Designing a nanobody against ATP synthase subunit F

The target was subunit F of ATP synthase from Lactobacillales: MKQYFISDNVHSLTGMKLVGVDGVLIKDQDSFEEAFQAVLERNDIGVLMISPKLIADHQDLVDEVRFNRSTPLIVEMLGPNEYASEQSSIADTIQRAIGISI

The starting nanobody, numbered sequentially along its chain, was: EVQLVESGGGLVQPGGSLTLSCAASGSTSSFHRMAWYRQAPGKKRELVAGIFSSGRANYMDSVKGRFTISRDNAKNSVYLQMNSLRAEDTAVYYCTASRYDISSGEKYDYWGQGTLVTVSS

A model of the two together, with the target as the first chain:
Amino acid sequence: MKQYFISDNVHSLTGMKLVGVDGVLIKDQDSFEEAFQAVLERNDIGVLMISPKLIADHQDLVDEVRFNRSTPLIVEMLGPNEYASEQSSIADTIQRAIGISI
Amino acid sequence: EVQLVESGGGLVQPGGSLTLSCAASGSTSSFHRMAWYRQAPGKKRELVAGIFSSGRANYMDSVKGRFTISRDNAKNSVYLQMNSLRAEDTAVYYCTASRYDISSGEKYDYWGQGTLVTVSS
Repeated sequence: MKQYFISDNVHSLTGMKLVGVDGVLIKDQDSFEEAFQAVLERNDIGVLMISPKLIADHQDLVDEVRFNRSTPLIVEMLGPNEYASEQSSIADTIQRAIGISI
Repeated sequence: EVQLVESGGGLVQPGGSLTLSCAASGSTSSFHRMAWYRQAPGKKRELVAGIFSSGRANYMDSVKGRFTISRDNAKNSVYLQMNSLRAEDTAVYYCTASRYDISSGEKYDYWGQGTLVTVSS
């Protein structure tokens, strides 16, 4: 089963593509529903990651799939700005990940 | 090659009705979204109405309650029923269709040549 990312943030999308997760950048609200339907037409996507703002803006559409389908599993994925606001710094995040304290 | 052909434009009096049709040819796949845009002389092009392959539709505020978009997925066709037409509805109306390729992440957009709607006394 493949993973896919629908994002409104180019930096988050670039980061996910670097780790091998395909995705699409959404520039307007009509494009989200197009991309969402395109993902739902596939049977090989098991995990669909979506940026929090896109979920909030399209809650009814997302909830319909969550409650009525077993796949894909929809996961909220934080953007870089939301990640930074929840943590003190990027340096702290990297230090925890690699176990180096400065 | 995908081609979109609009029909149904013309001259109509205020308060009248008109139905625009658009058929896509050269595609074996359905489109994730089809839409109507319009452009009046000297103005920017604006979205009038869109409809997804699910049948879910959206409209610009000034046409809500007057215009109805519909589609026939088997024919790759989209329609715009325009009622209670006003002078400000005068424009060239363009049919559009789009499809996402999930594997590449690319969106393919196609545009028709346009059909003129004139609302005049």

All the structures and binding effects described here came from computational prediction, and none from laboratory measurement.

In the first step, the verdict on the nanobody substitution Phe52→Ala was reduced predicted binding. The phenylalanine ring, in CDR2, had rested against the target's Glu33 and Glu34, and the variant could not be placed reliably. Even glutamate offers a short stretch of carbon to lean on, and alanine was probably too small to reach it.

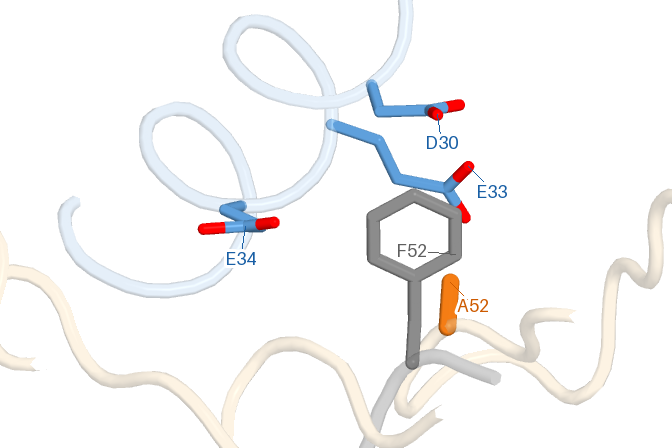
Phe52→Ala, with the old side chain in gray, the new one in orange, and the target's Asp30, Glu33 and Glu34 in blue. These views use one predicted model apiece and draw its polar contacts as dashes; only those that persist from model to model count as bonds in the text.

Next came Ser98→Lys in CDR3, and the modelled hold on the target was looser. The serine had formed a hydrogen bond to the target's Glu34. Lysine might seem a natural partner for that acid, but no dependable complex emerged, perhaps because the site had little room for so long a side chain.

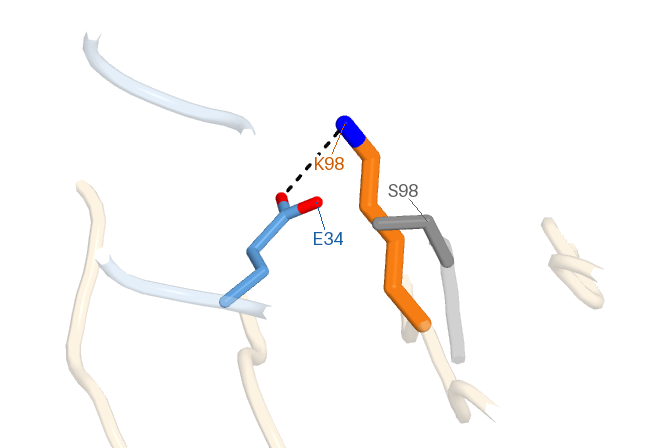
Ser98→Lys beside the target's Glu34.

Introducing Tyr100→His, also in CDR3, lowered predicted binding. The tyrosine had lain against the target's Val24, Glu34 and Ala35, spanning a strand and a helix. With histidine the binding arrangement was uncertain, and a smaller, more polar ring may have suited this largely nonpolar patch less well.

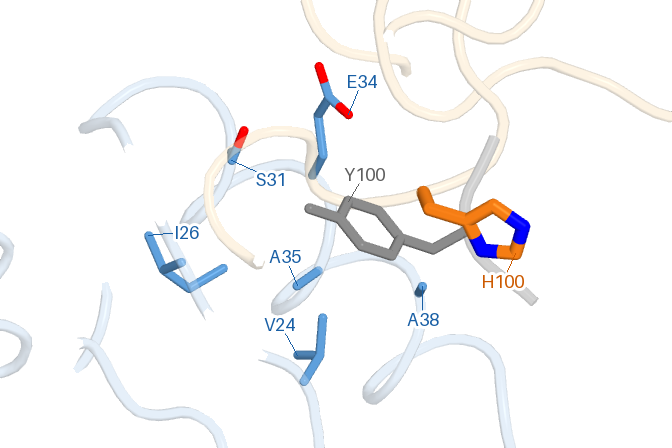
Tyr100→His, overlaid on the earlier design's pose, near the target's Val24, Glu34 and Ala35.

With Tyr100→Asn in place, the nanobody was predicted to underperform the baseline, which was still the starting design. Asparagine offered only a short polar amide where a broad ring had met the target's Val24 and Ala35. It too gave no trustworthy placement, consistent with a need for hydrophobic surface here.

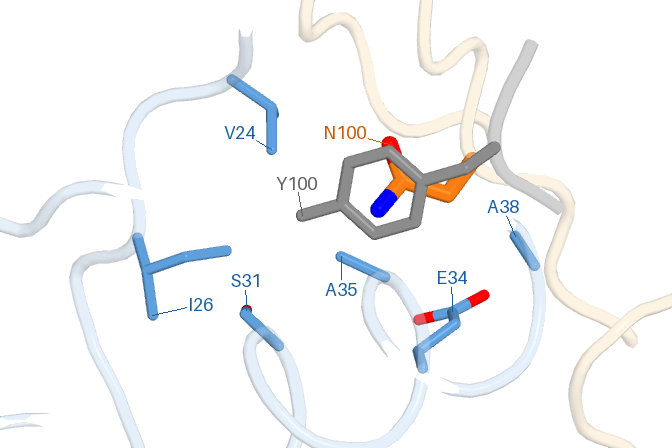
Tyr100→Asn among target residues including Val24, Ile26, Glu34 and Ala35.

For Ile102→Leu in CDR3, the computed verdict was improved binding. Like isoleucine, leucine nestled against the target's Tyr4, Ala38, Val39 and Arg42, but its backbone also gained a hydrogen bond to Tyr4. Moving the side chain's branch one carbon outward may have let the loop settle more comfortably. This design became the baseline.

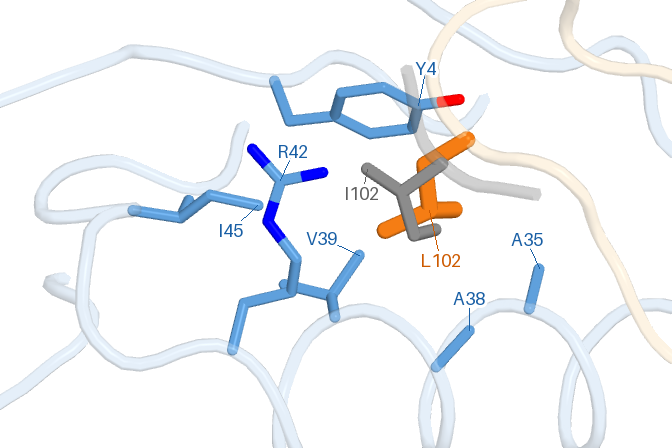
Ile102→Leu with the target's Tyr4, Ala38, Val39 and Arg42.

The following substitution was Ser54→Arg in CDR2, and its expected effect was a looser hold. The serine had only grazed the target's Glu33 and Gln37. Arginine could in principle pair with the glutamate, but the variant had no well-defined binding position, so its bulk may have outweighed any attraction.

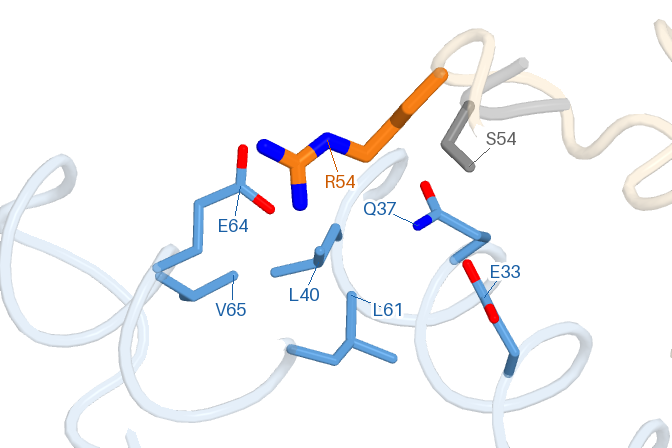
Ser54→Arg near the target's Glu33, Gln37, Leu61 and Glu64.

Introducing Arg56→Tyr in CDR2 sharply lowered predicted binding. The arginine had lain along the target's Glu33 and formed a salt bridge with it. Neutral tyrosine cannot make that charge pair, and the complex became uncertain, suggesting that nothing in this version of the nanobody made up for the loss.

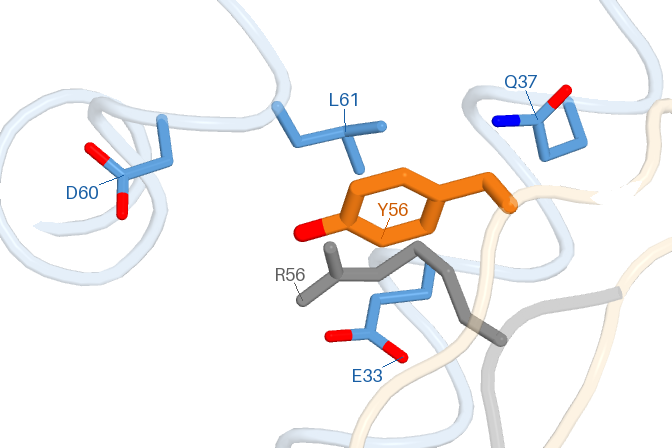
Arg56→Tyr with the target's Glu33, Gln37, Asp60 and Leu61.

With Arg33→Asn, Ser53→His and Arg56→Asn in place together, the nanobody fell below the baseline in predicted binding. Its Arg33, in CDR1, had formed a salt bridge with the target's Asp30, as Arg56 had with Glu33, while Ser53 in CDR2 had brushed the target's Gln37 and Glu41. No reliable arrangement resulted. Losing positive charge opposite an acidic helix was a plausible cause, though no single substitution could be blamed.

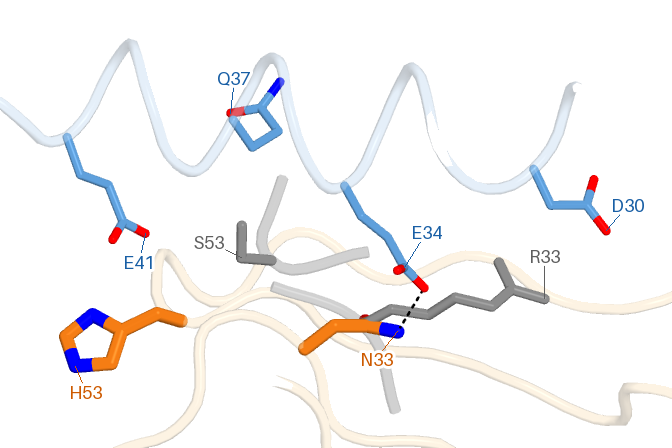
Arg33→Asn and Ser53→His with the target's Asp30, Glu34, Gln37 and Glu41.

The verdict on Asp109→Arg in CDR3 was essentially unchanged predicted binding. Neither side chain made a lasting contact with the target, which probably explained why even a charge reversal mattered so little. The baseline kept its aspartate.

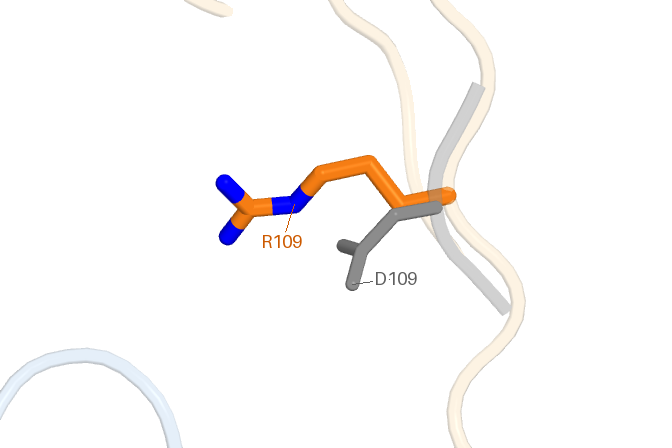
Asp109→Arg, with no target residue close enough to be drawn.

Then came Ser54→Lys, and the computed hold loosened. Serine's light touch on the target's Glu33 and Gln37 gave way to a complex that could not be modelled with confidence. Lysine thus echoed arginine, suggesting that long, positive side chains fitted poorly here despite the nearby acid.

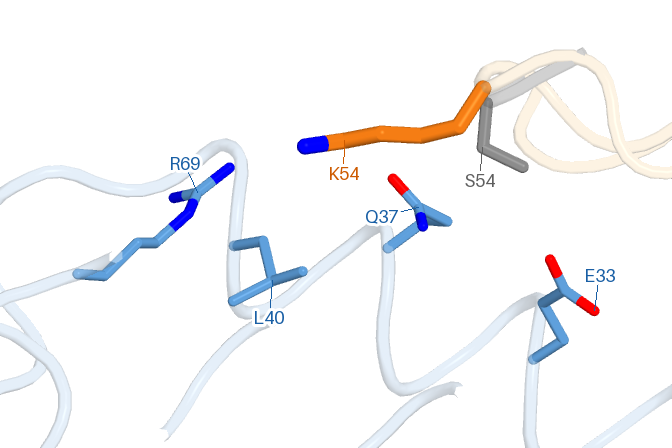
Ser54→Lys, overlaid on the earlier design's pose, with the target's Glu33, Gln37, Leu40 and Arg69.

Introducing Phe52→Arg greatly lowered expected binding. In the baseline, the ring lay against the target's Asp30, Glu33 and Glu34. Although all were acidic, the arginine variant found no convincing placement. As with alanine, the likely problem was the loss of a substantial nonpolar surface.

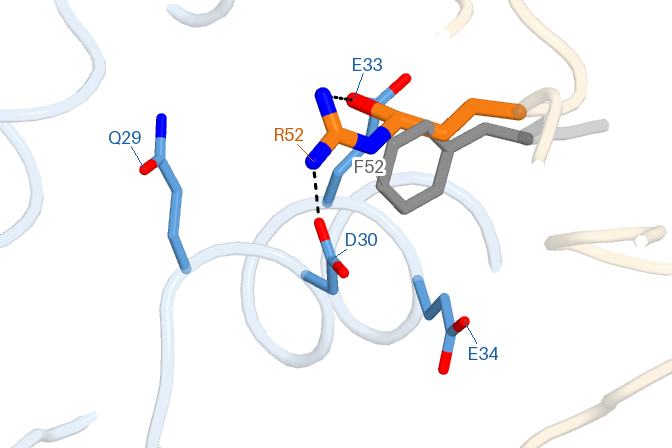
Phe52→Arg beside the target's Gln29, Asp30, Glu33 and Glu34.

With Phe52→Leu, Tyr100→Thr and Leu102→Asp combined, the nanobody was predicted to fall far short of the baseline, and its position on the target was unresolved. It had given up the rings that met the target's acidic helix and Val24, and carried a negative charge where leucine had touched the target's Tyr4, Ala38 and Val39. Poorer hydrophobic packing by CDR3 was a reasonable explanation, but the individual effects could not be separated.

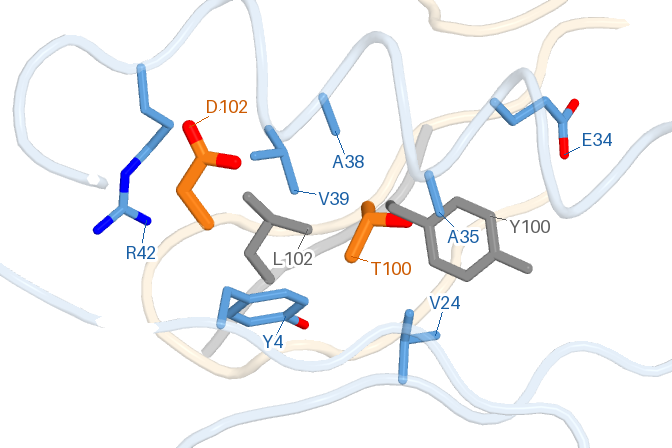
Tyr100→Thr and Leu102→Asp, overlaid on the earlier design's pose, near the target's Tyr4, Val24, Ala35 and Val39.

On Phe52→Leu, Arg56→Tyr and Asp109→Arg together, the verdict was improved predicted binding. Leu52 kept contact with the target's Glu33 but exchanged Asp30 and Glu34 for Gln37 and Leu61. Tyr56 lay against the target's Leu61 and Glu64, and Arg109 formed a salt bridge with its Asp30. The target's Glu33, deprived of Arg56, gained a salt bridge from the nanobody's Arg33 and a hydrogen bond from Asn58. Elsewhere in the nanobody, His32 reached the target's Gln37, while Leu102 lost its backbone bond to Tyr4 and Lys107 its salt bridge to Glu34.

Alone, Arg56→Tyr had been very damaging in the predictions and Asp109→Arg neutral. The substitutions therefore appeared to depend on one another, perhaps by allowing the interface to rearrange. All three were carried into the new baseline.

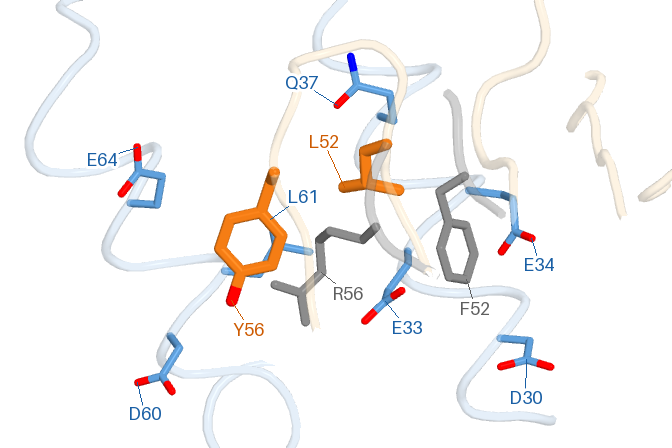
Phe52→Leu and Arg56→Tyr among target residues including Glu33, Gln37, Leu61 and Glu64.

The next step was Lys107→Asp in CDR3, and the modelled grip weakened. In this baseline the lysine had paired with the target's Asp28 and rested against Glu34. Aspartate instead put a negative charge close to Glu34, where repulsion was likely. The nanobody's Leu102 regained its bond to Tyr4, but its His32 lost contact with Glu34 and its Arg109 lost the bridge to Asp30. Lysine stayed.

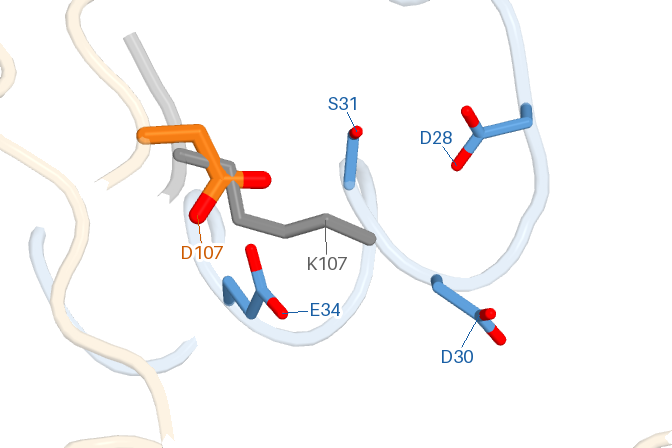
Lys107→Asp with the target's Asp28, Asp30, Ser31 and Glu34.

Introducing Tyr100→Phe raised predicted binding by a wide margin. The ring kept its contacts with the target's Val24, Glu34 and Ala35 and added Ile26 and Ser31. Removing the hydroxyl probably let it sit more snugly without burying a polar group, which agreed with the poor showing of histidine and asparagine. Phe100 joined the baseline.

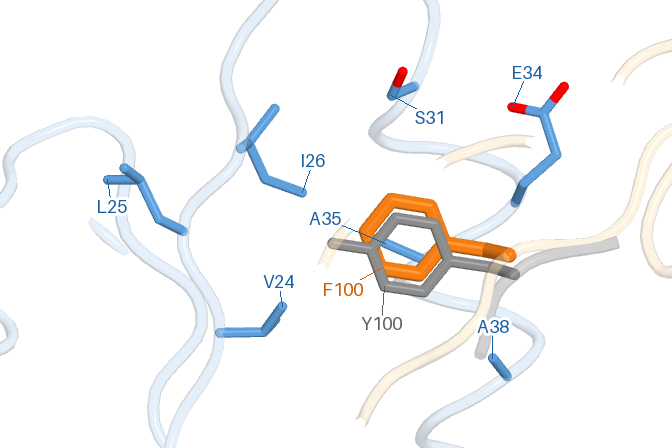
Tyr100→Phe with the target's Val24, Ile26, Ser31, Glu34 and Ala35.

With Tyr56→Val in place, the nanobody was computed to underperform the baseline. Tyrosine had lain against the target's Leu61 and Glu64 and formed a hydrogen bond to the Leu61 backbone. Valine, shorter and lacking a hydroxyl, scarcely reached either residue. The nanobody also lost the hydrogen bond from Asn58 to Glu33 and a salt bridge that Lys107 by then made with Asp30, so tyrosine may have steadied the wider interface. It was retained.

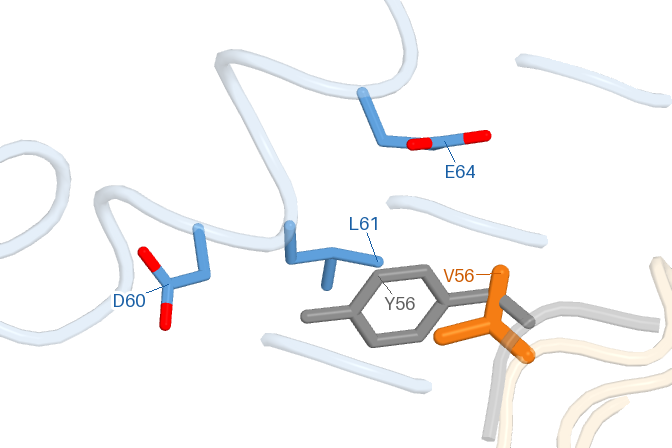
Tyr56→Val beside the target's Asp60, Leu61 and Glu64.

The best design overall carried Phe52→Leu, Arg56→Tyr, Tyr100→Phe, Ile102→Leu and Asp109→Arg. It was predicted to bind far better than the starting nanobody, although its interface was modelled with only moderate confidence.

Its sequence was: EVQLVESGGGLVQPGGSLTLSCAASGSTSSFHRMAWYRQAPGKKRELVAGILSSGYANYMDSVKGRFTISRDNAKNSVYLQMNSLRAEDTAVYYCTASRFDLSSGEKYRYWGQGTLVTVSS

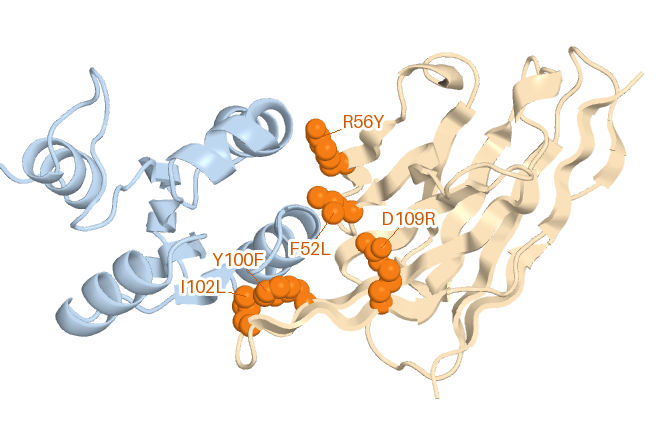
The whole final complex, with the target in pale blue, the nanobody in pale orange and the side chains that differ from the start as orange spheres.

So what did this target want from a binder? The predictions favored hydrophobic anchors in CDR3: phenylalanine at position 100 against the target's Val24, Ile26 and Ala35, and leucine at 102 against its Val24, Ala38, Val39 and Arg42. In CDR2 they favored leucine at 52 and tyrosine at 56, both reaching the target's Leu61, a pairing that was tried only alongside Arg109.

Around these anchors, the preferred model matched the target's acidic helix with positive charges and hydrogen bonds. The nanobody's Arg33 paired with Glu33 and Glu34, and its Lys107 and Arg109 with Asp30. Its His32, Ser53, Asn58 and Ser98 supplied hydrogen bonds along the same helix, though not all were tested individually.

The predictions disfavored smaller polar residues at nanobody position 100, alanine or arginine at 52, valine at 56, and a negative charge at 107. They also disfavored replacing the serines at 54 and 98 with long basic side chains. Even on this acidic surface, positive charge appeared useful only where it had both room and a partner within reach.